Interviewer: The target is an inhibitor I9 domain-containing protein from Paenibacillus: MTKDEIIEVKASVGALKVDQIEKYINTNHKDFLNPENKKVIVYIEEPLVNLAPEQLQKLSKIKNMGAIVVNSLEELKGVL

The starting binder is a nanobody, numbered sequentially along its chain: QVQLVETGGGLVQPGGSLKLSCAASGSLSLFDTIGWYRQAPGKQRELVATMTNKGGTKSEDSVKGRFTISRDNAKNTVYLQMNSLKPEDTAVYYCNARFNLFTTLDYWGQGTQVTVSS

Here is the predicted structure of the unmutated complex.
Amino acid sequence: MTKDEIIEVKASVGALKVDQIEKYINTNHKDFLNPENKKVIVYIEEPLVNLAPEQLQKLSKIKNMGAIVVNSLEELKGVL
Amino acid sequence: QVQLVETGGGLVQPGGSLKLSCAASGSLSLFDTIGWYRQAPGKQRELVATMTNKGGTKSEDSVKGRFTISRDNAKNTVYLQMNSLKPEDTAVYYCNARFNLFTTLDYWGQGTQVTVSS
């Protein structure tokens, strides 16, 4: 399942670290981790409801980098 | 935590004008689509006008030429200028903001009543 994808599973938006996702996407990162250029999927387990502006900003940053953000196993299956 | 607050509704005679405002507690630039919906008594909520973050607009045919959506990002506010109002425009008007992930997150205001009557 992971030959074509990097899947980062987080319990919440609070557990998500933008720099960790950047390591999978930014080829100029000193700790770059994705030489095969795999699709990067971030799966957030907690429901994405009533988000604060700073949580939306965090999700916007990783979305704009090119990560796919999903919030359920059904959505995850849809992007594999 | 994101909040949307509509103002500017009220009672107006046919042919009159109103300007609705929707103030957001967060930056409007975070959202992919912002705009206005309405719900008349006994009807489903329907699109009135929306604007994408790239400036594209979409509106219901019955309001084209009469209603104009605009925004002021510095004030985190979206507007609906309503001209040539008709009794059939009577509804609760809702502000909406959408944030697109794999699926869409929607944020809604509480609504403001617009009543067009003599």

How does it sit?

Designer: Every structure and binding verdict here is computed, not measured. The binder's CDR1 and F99 in CDR3 lie against a target helix bearing L56, Q57, S60 and K63. CDR3 continues along a target strand, pairing backbones with V69, while the binder's V2 hydrogen-bonds to the backbone of target L51.

Interviewer: Binder D32 forms a salt bridge with target K63, and binder L101 rests on target V69. What is the expected outcome of D32E with L101R?

Designer: Probably much weaker binding, with no reliable pose. Lengthening the acid may upset the bridge, or arginine may suit the nonpolar contact poorly.

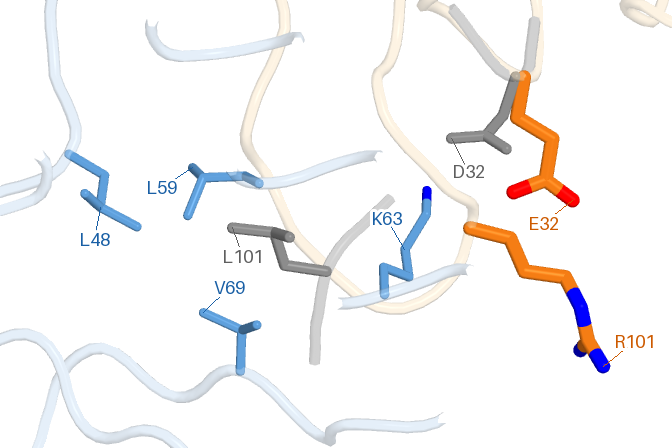
L101R and D32E, overlaid on the earlier pose near target L48, L59, K63 and V69, with old side chains gray, new ones orange and target residues blue. Throughout, dashed lines are the polar contacts of just the one model drawn; the discussion ignores those that don't recur across predictions.

Interviewer: Binder L30 touches target Q57, and N100 makes a backbone hydrogen bond to target K63. Good or bad for binding: L30D with N100E?

Designer: Good, by prediction, and this becomes the incumbent. D30 contacts target L56, Q57 and S60, adding a backbone hydrogen bond to S60, while E100 keeps the K63 bond. The binder gains contacts with target L51 but loses the V69 pairing. A small polar residue may suit Q57 and S60, though neither mutation is isolated.

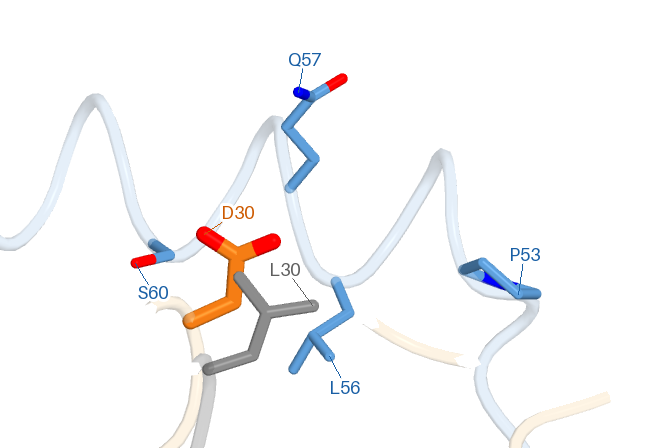
L30D beside target P53, L56, Q57 and S60.

Interviewer: D30 now sits on that helix, and binder T103 hydrogen-bonds to target E75. Is D30E with T103I a gain, a loss or neutral?

Designer: A large predicted loss. E30 keeps the same neighbors, but I103 only grazes E75, and F99 leaves target L51. Losing threonine's hydroxyl or lengthening the acid could be responsible.

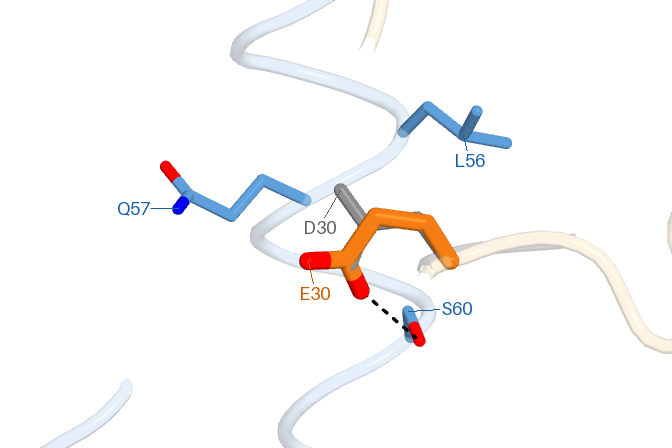
D30E with target L56, Q57 and S60.

Interviewer: Should I expect T103R alone, at that same E75 contact, to change binding?

Designer: It should leave binding about intact, and the incumbent stays. R103 hardly reaches target E75 and forms no salt bridge, so threonine's hydrogen bond looks dispensable.

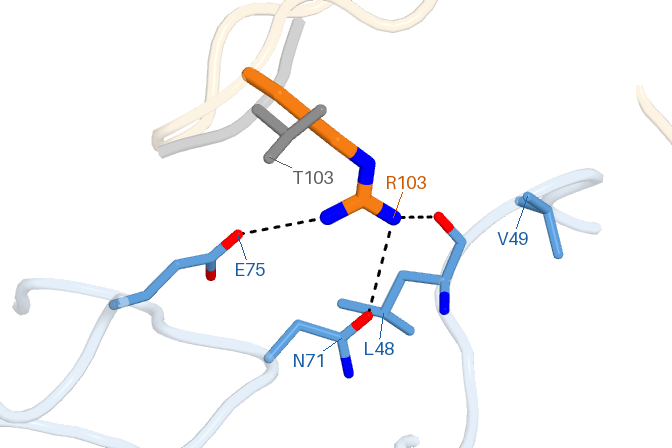
T103R near target L48, V49, N71 and E75.

Interviewer: Binder F99 lies against target L51, L56, L59 and S60. Is F99L a downgrade?

Designer: No, a predicted upgrade, and the new incumbent. L99 gives up L51 but keeps the other three. Binder F102 regains its pairing with target V69, and L101 reaches K63. The smaller hydrophobic side chain may let CDR3 settle against the strand.

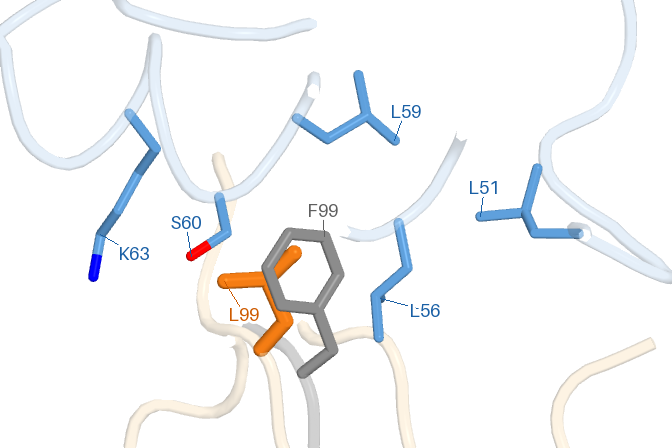
F99L among target L51, L56, L59, S60 and K63.

Interviewer: Binder E100 now just brushes target K63, while F102 pairs with V69 and contacts V70, E75 and V79. How would affinity compare after E100Q and F102V?

Designer: Higher, in the model, so both carry forward. Q100 restores the backbone bond to K63. V102 keeps the pairing and the V70 and E75 contacts, though not V79. Valine favors strand geometry, which may help, but the credit can't be divided.

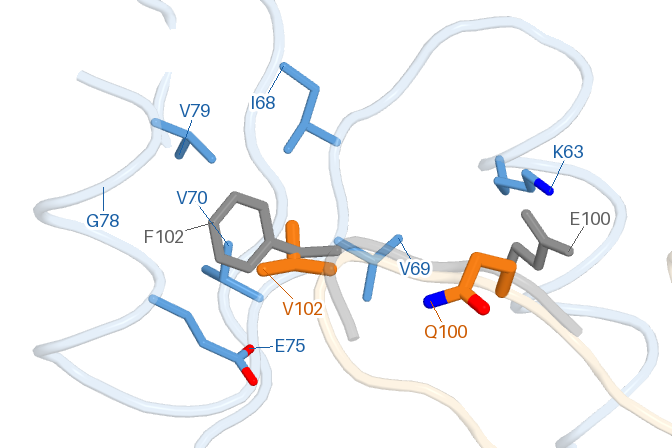
F102V and E100Q with target K63, I68, V69, V70, E75 and V79.

Interviewer: Binder F31 rests on target L56, and Q100 holds that K63 bond. What do you expect from F31Q with Q100P?

Designer: Probably sharply diminished binding, with no dependable pose. Glutamine may cover L56 poorly, and proline may distort CDR3.

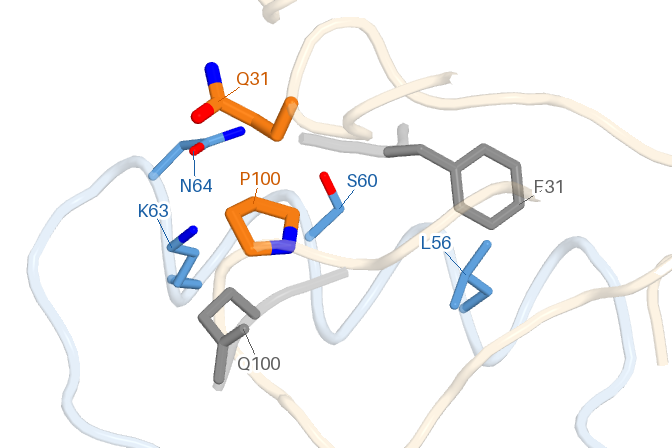
F31Q and Q100P, overlaid on the earlier pose near target L56, S60, K63 and N64.

Interviewer: Binder L99 covers target L56, L59 and S60. Is L99E good or bad?

Designer: Very bad for predicted binding. E99 gains a salt bridge with K63 but loses L59 and S60, and the V69 pairing disappears. The new charge pair apparently cannot repay the lost hydrophobic packing.

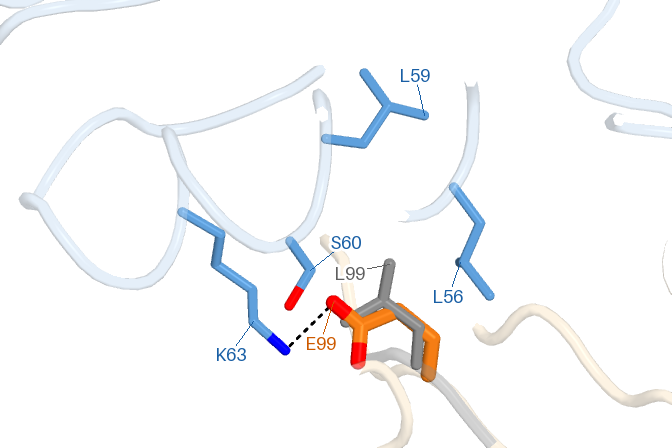
L99E with target L56, L59, S60 and K63.

Interviewer: Binder S29 skims target S60, and D32 bridges to K63. How would you label S29H with D32L?

Designer: A heavy loss in the prediction, without a trustworthy pose. Leucine cannot make the salt bridge, a plausible cause, although histidine may contribute.

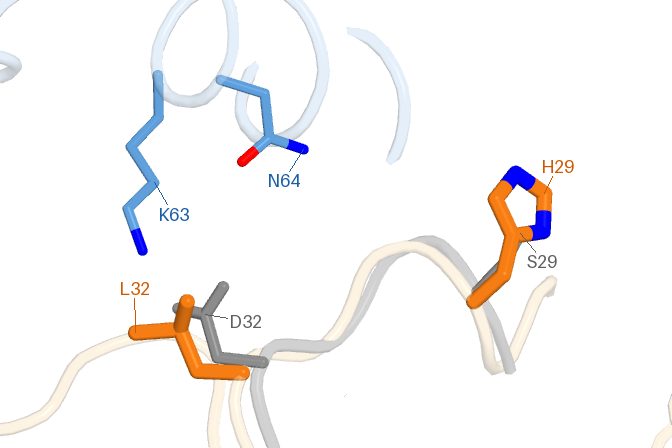
D32L and S29H, overlaid on the earlier pose near target K63 and N64.

Interviewer: Binder D30 contacts target Q57 and S60, and T103 now only grazes E75. Would D30L with T103I leave binding intact?

Designer: It is predicted to change it, much for the worse. L30 keeps the backbone bond to S60 but not the packing there, and I103 leans on E75. Binder L99 loses target L59, and the V69 pairing breaks, suggesting that CDR3 shifts.

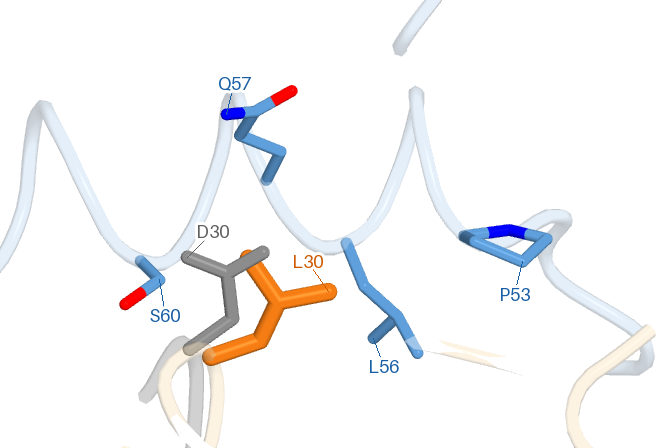
D30L beside target P53, L56, Q57 and S60.

Interviewer: Binder L101 touches target K63 and V69, while V102 pairs with V69 and contacts V70 and E75. Should L101D with V102L count as a downgrade?

Designer: Yes, a steep one by prediction, and no convincing pose emerges. Aspartate probably suits the nonpolar V69 poorly, though the longer leucine may also interfere.

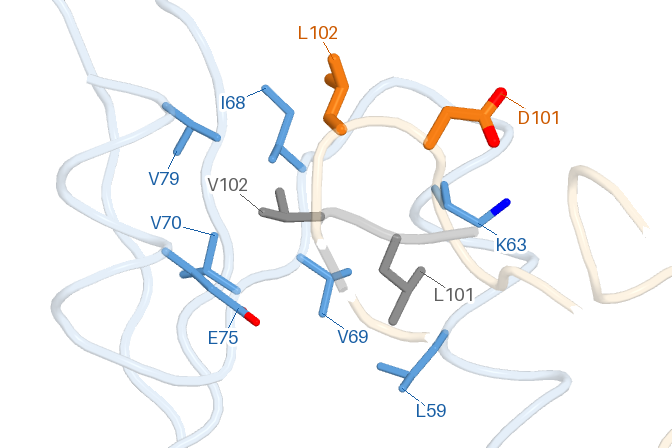
V102L and L101D near target L59, K63, I68, V69, V70, E75 and V79.

Interviewer: Imagine D30L with V102R, replacing the residues on target Q57 and S60 and along the strand. How would affinity compare?

Designer: Modelled affinity is far lower. L30 touches L56 and Q57, and R102 reaches E75 and V79. The backbone bonds to target V69 and L51 both vanish, so the binder seems loosened at two separate anchors.

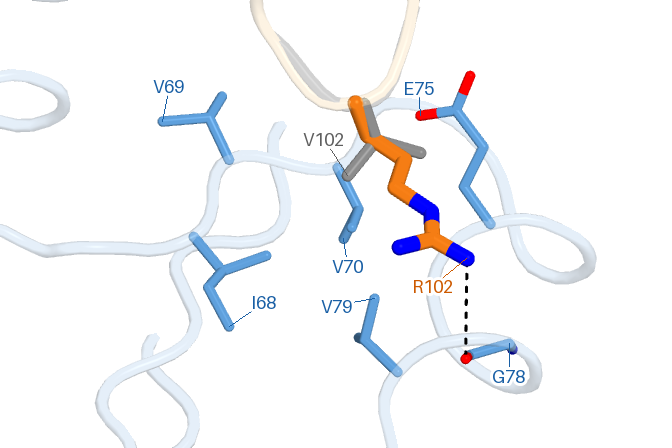
V102R with target I68, V69, V70, E75 and V79.

Interviewer: What is the expected outcome of just L101V, where leucine meets target K63 and V69?

Designer: Probably diminished binding. V101 keeps both partners, and T103 even regains its E75 bond, so the contacts don't explain it. Perhaps the shorter side chain fills the space less well.

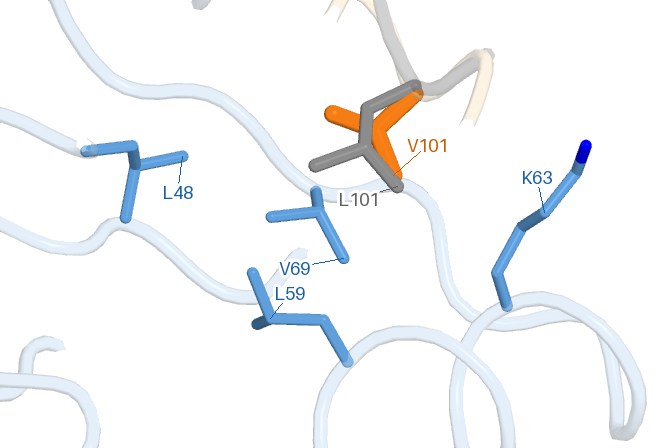
L101V among target L48, L59, K63 and V69.

Interviewer: Binder T52, in CDR2, has no lasting target contact, and V102 lies along the strand. Good or bad: T52D with V102R?

Designer: Bad, as computed. D52 makes no steady contact either, while R102 keeps valine's contacts and adds target V79. Nothing there explains the drop, though both designs with arginine at 102 fall behind.

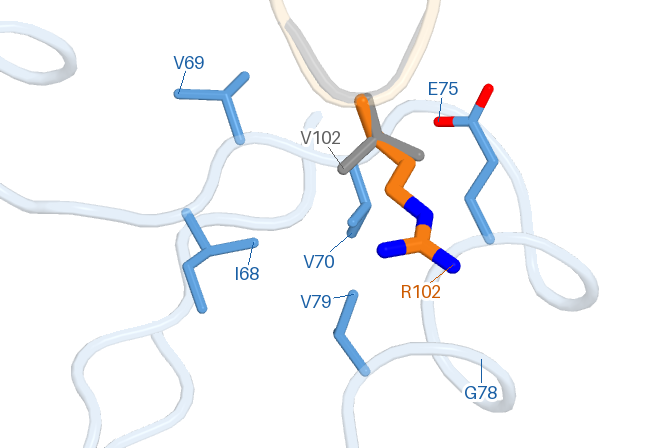
V102R beside target I68, V69, V70, E75 and V79.

Interviewer: Binder L99 sits on target L56, L59 and S60, with T103 at the edge of E75. Gain, loss or neutral for L99N with T103H?

Designer: A large predicted loss, with the pose uncertain. I suspect asparagine, since glutamate also fares poorly on those leucines, but histidine isn't cleared.

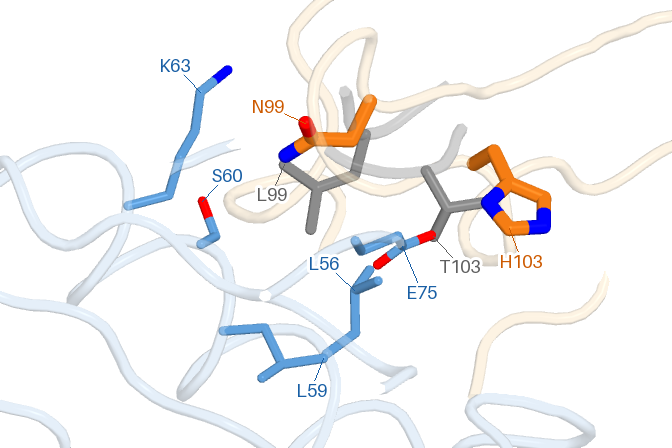
L99N and T103H, overlaid on the earlier pose near target L56, L59, S60, K63 and E75.

Interviewer: Would D32P, at the salt bridge to target K63, change binding?

Designer: Yes, it is expected to weaken it greatly, and no credible pose remains. Proline removes the charge and constrains CDR1. Glutamate and leucine here also appear in much poorer designs, so aspartate's exact fit may matter.

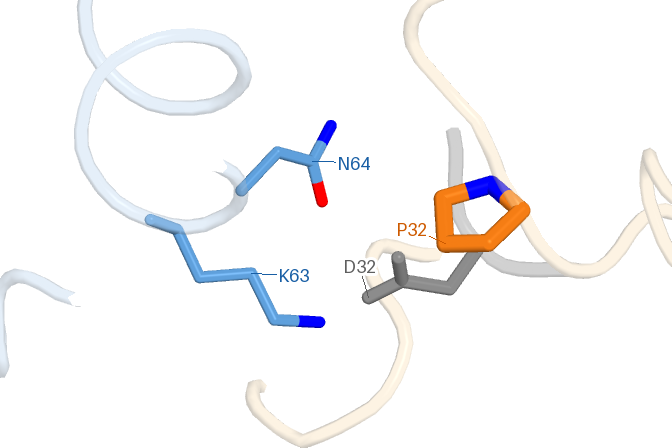
D32P, overlaid on the earlier pose near target K63 and N64.

Interviewer: Binder G26 brushes target P53, and F31 rests on L56. Is G26A with F31Y a downgrade?

Designer: No, essentially a lateral move in predicted binding, so the incumbent stays. A26 picks up P53 as binder V2 loses it, and Y31 still covers L56. Keeping the aromatic ring probably preserves that contact.

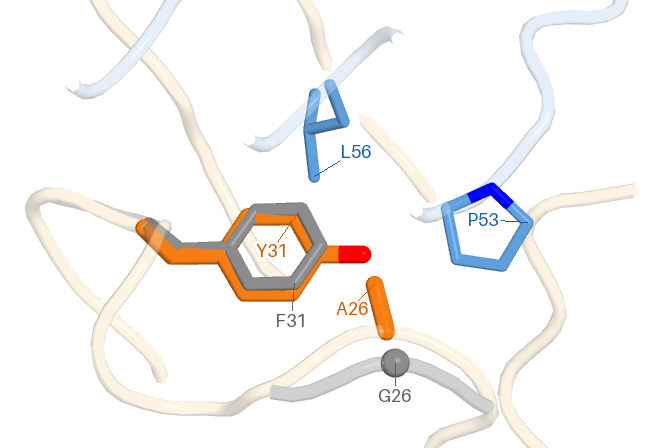
G26A and F31Y with target P53 and L56.

Interviewer: Which design comes out best overall?

Designer: The one carrying L30D, F99L, N100Q and F102V, with a confidently modelled interface and far better predicted binding than the start: QVQLVETGGGLVQPGGSLKLSCAASGSLSDFDTIGWYRQAPGKQRELVATMTNKGGTKSEDSVKGRFTISRDNAKNTVYLQMNSLKPEDTAVYYCNARLQLVTTLDYWGQGTQVTVSS

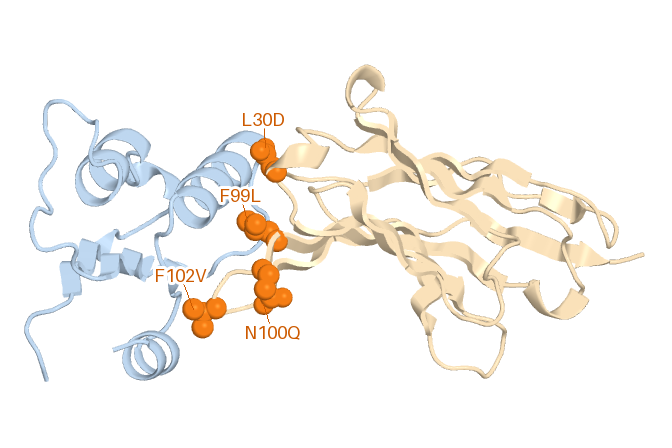
The final complex, target pale blue and binder pale orange, with side chains that differ from the start as orange spheres.

Interviewer: So what does this target want from a binder?

Designer: The predictions favor hydrophobic cover for target L56, L59 and V69: an aromatic ring at binder position 31, and leucines at 99 and 101. They favor aspartate at 32 for target K63 and, less certainly, at 30 beside Q57 and S60. The best design also has glutamine at 100 and valine at 102, with backbone bonds from binder V2 to target L51 and from V102 to V69.

They disfavor polar or charged residues at 99, shortening 101 and replacing D32. With weaker evidence, from paired mutations, they also disfavor charge at 101, proline at 100, arginine at 102 and isoleucine at 103. An added salt bridge is not expected to make up for lost packing and strand pairing.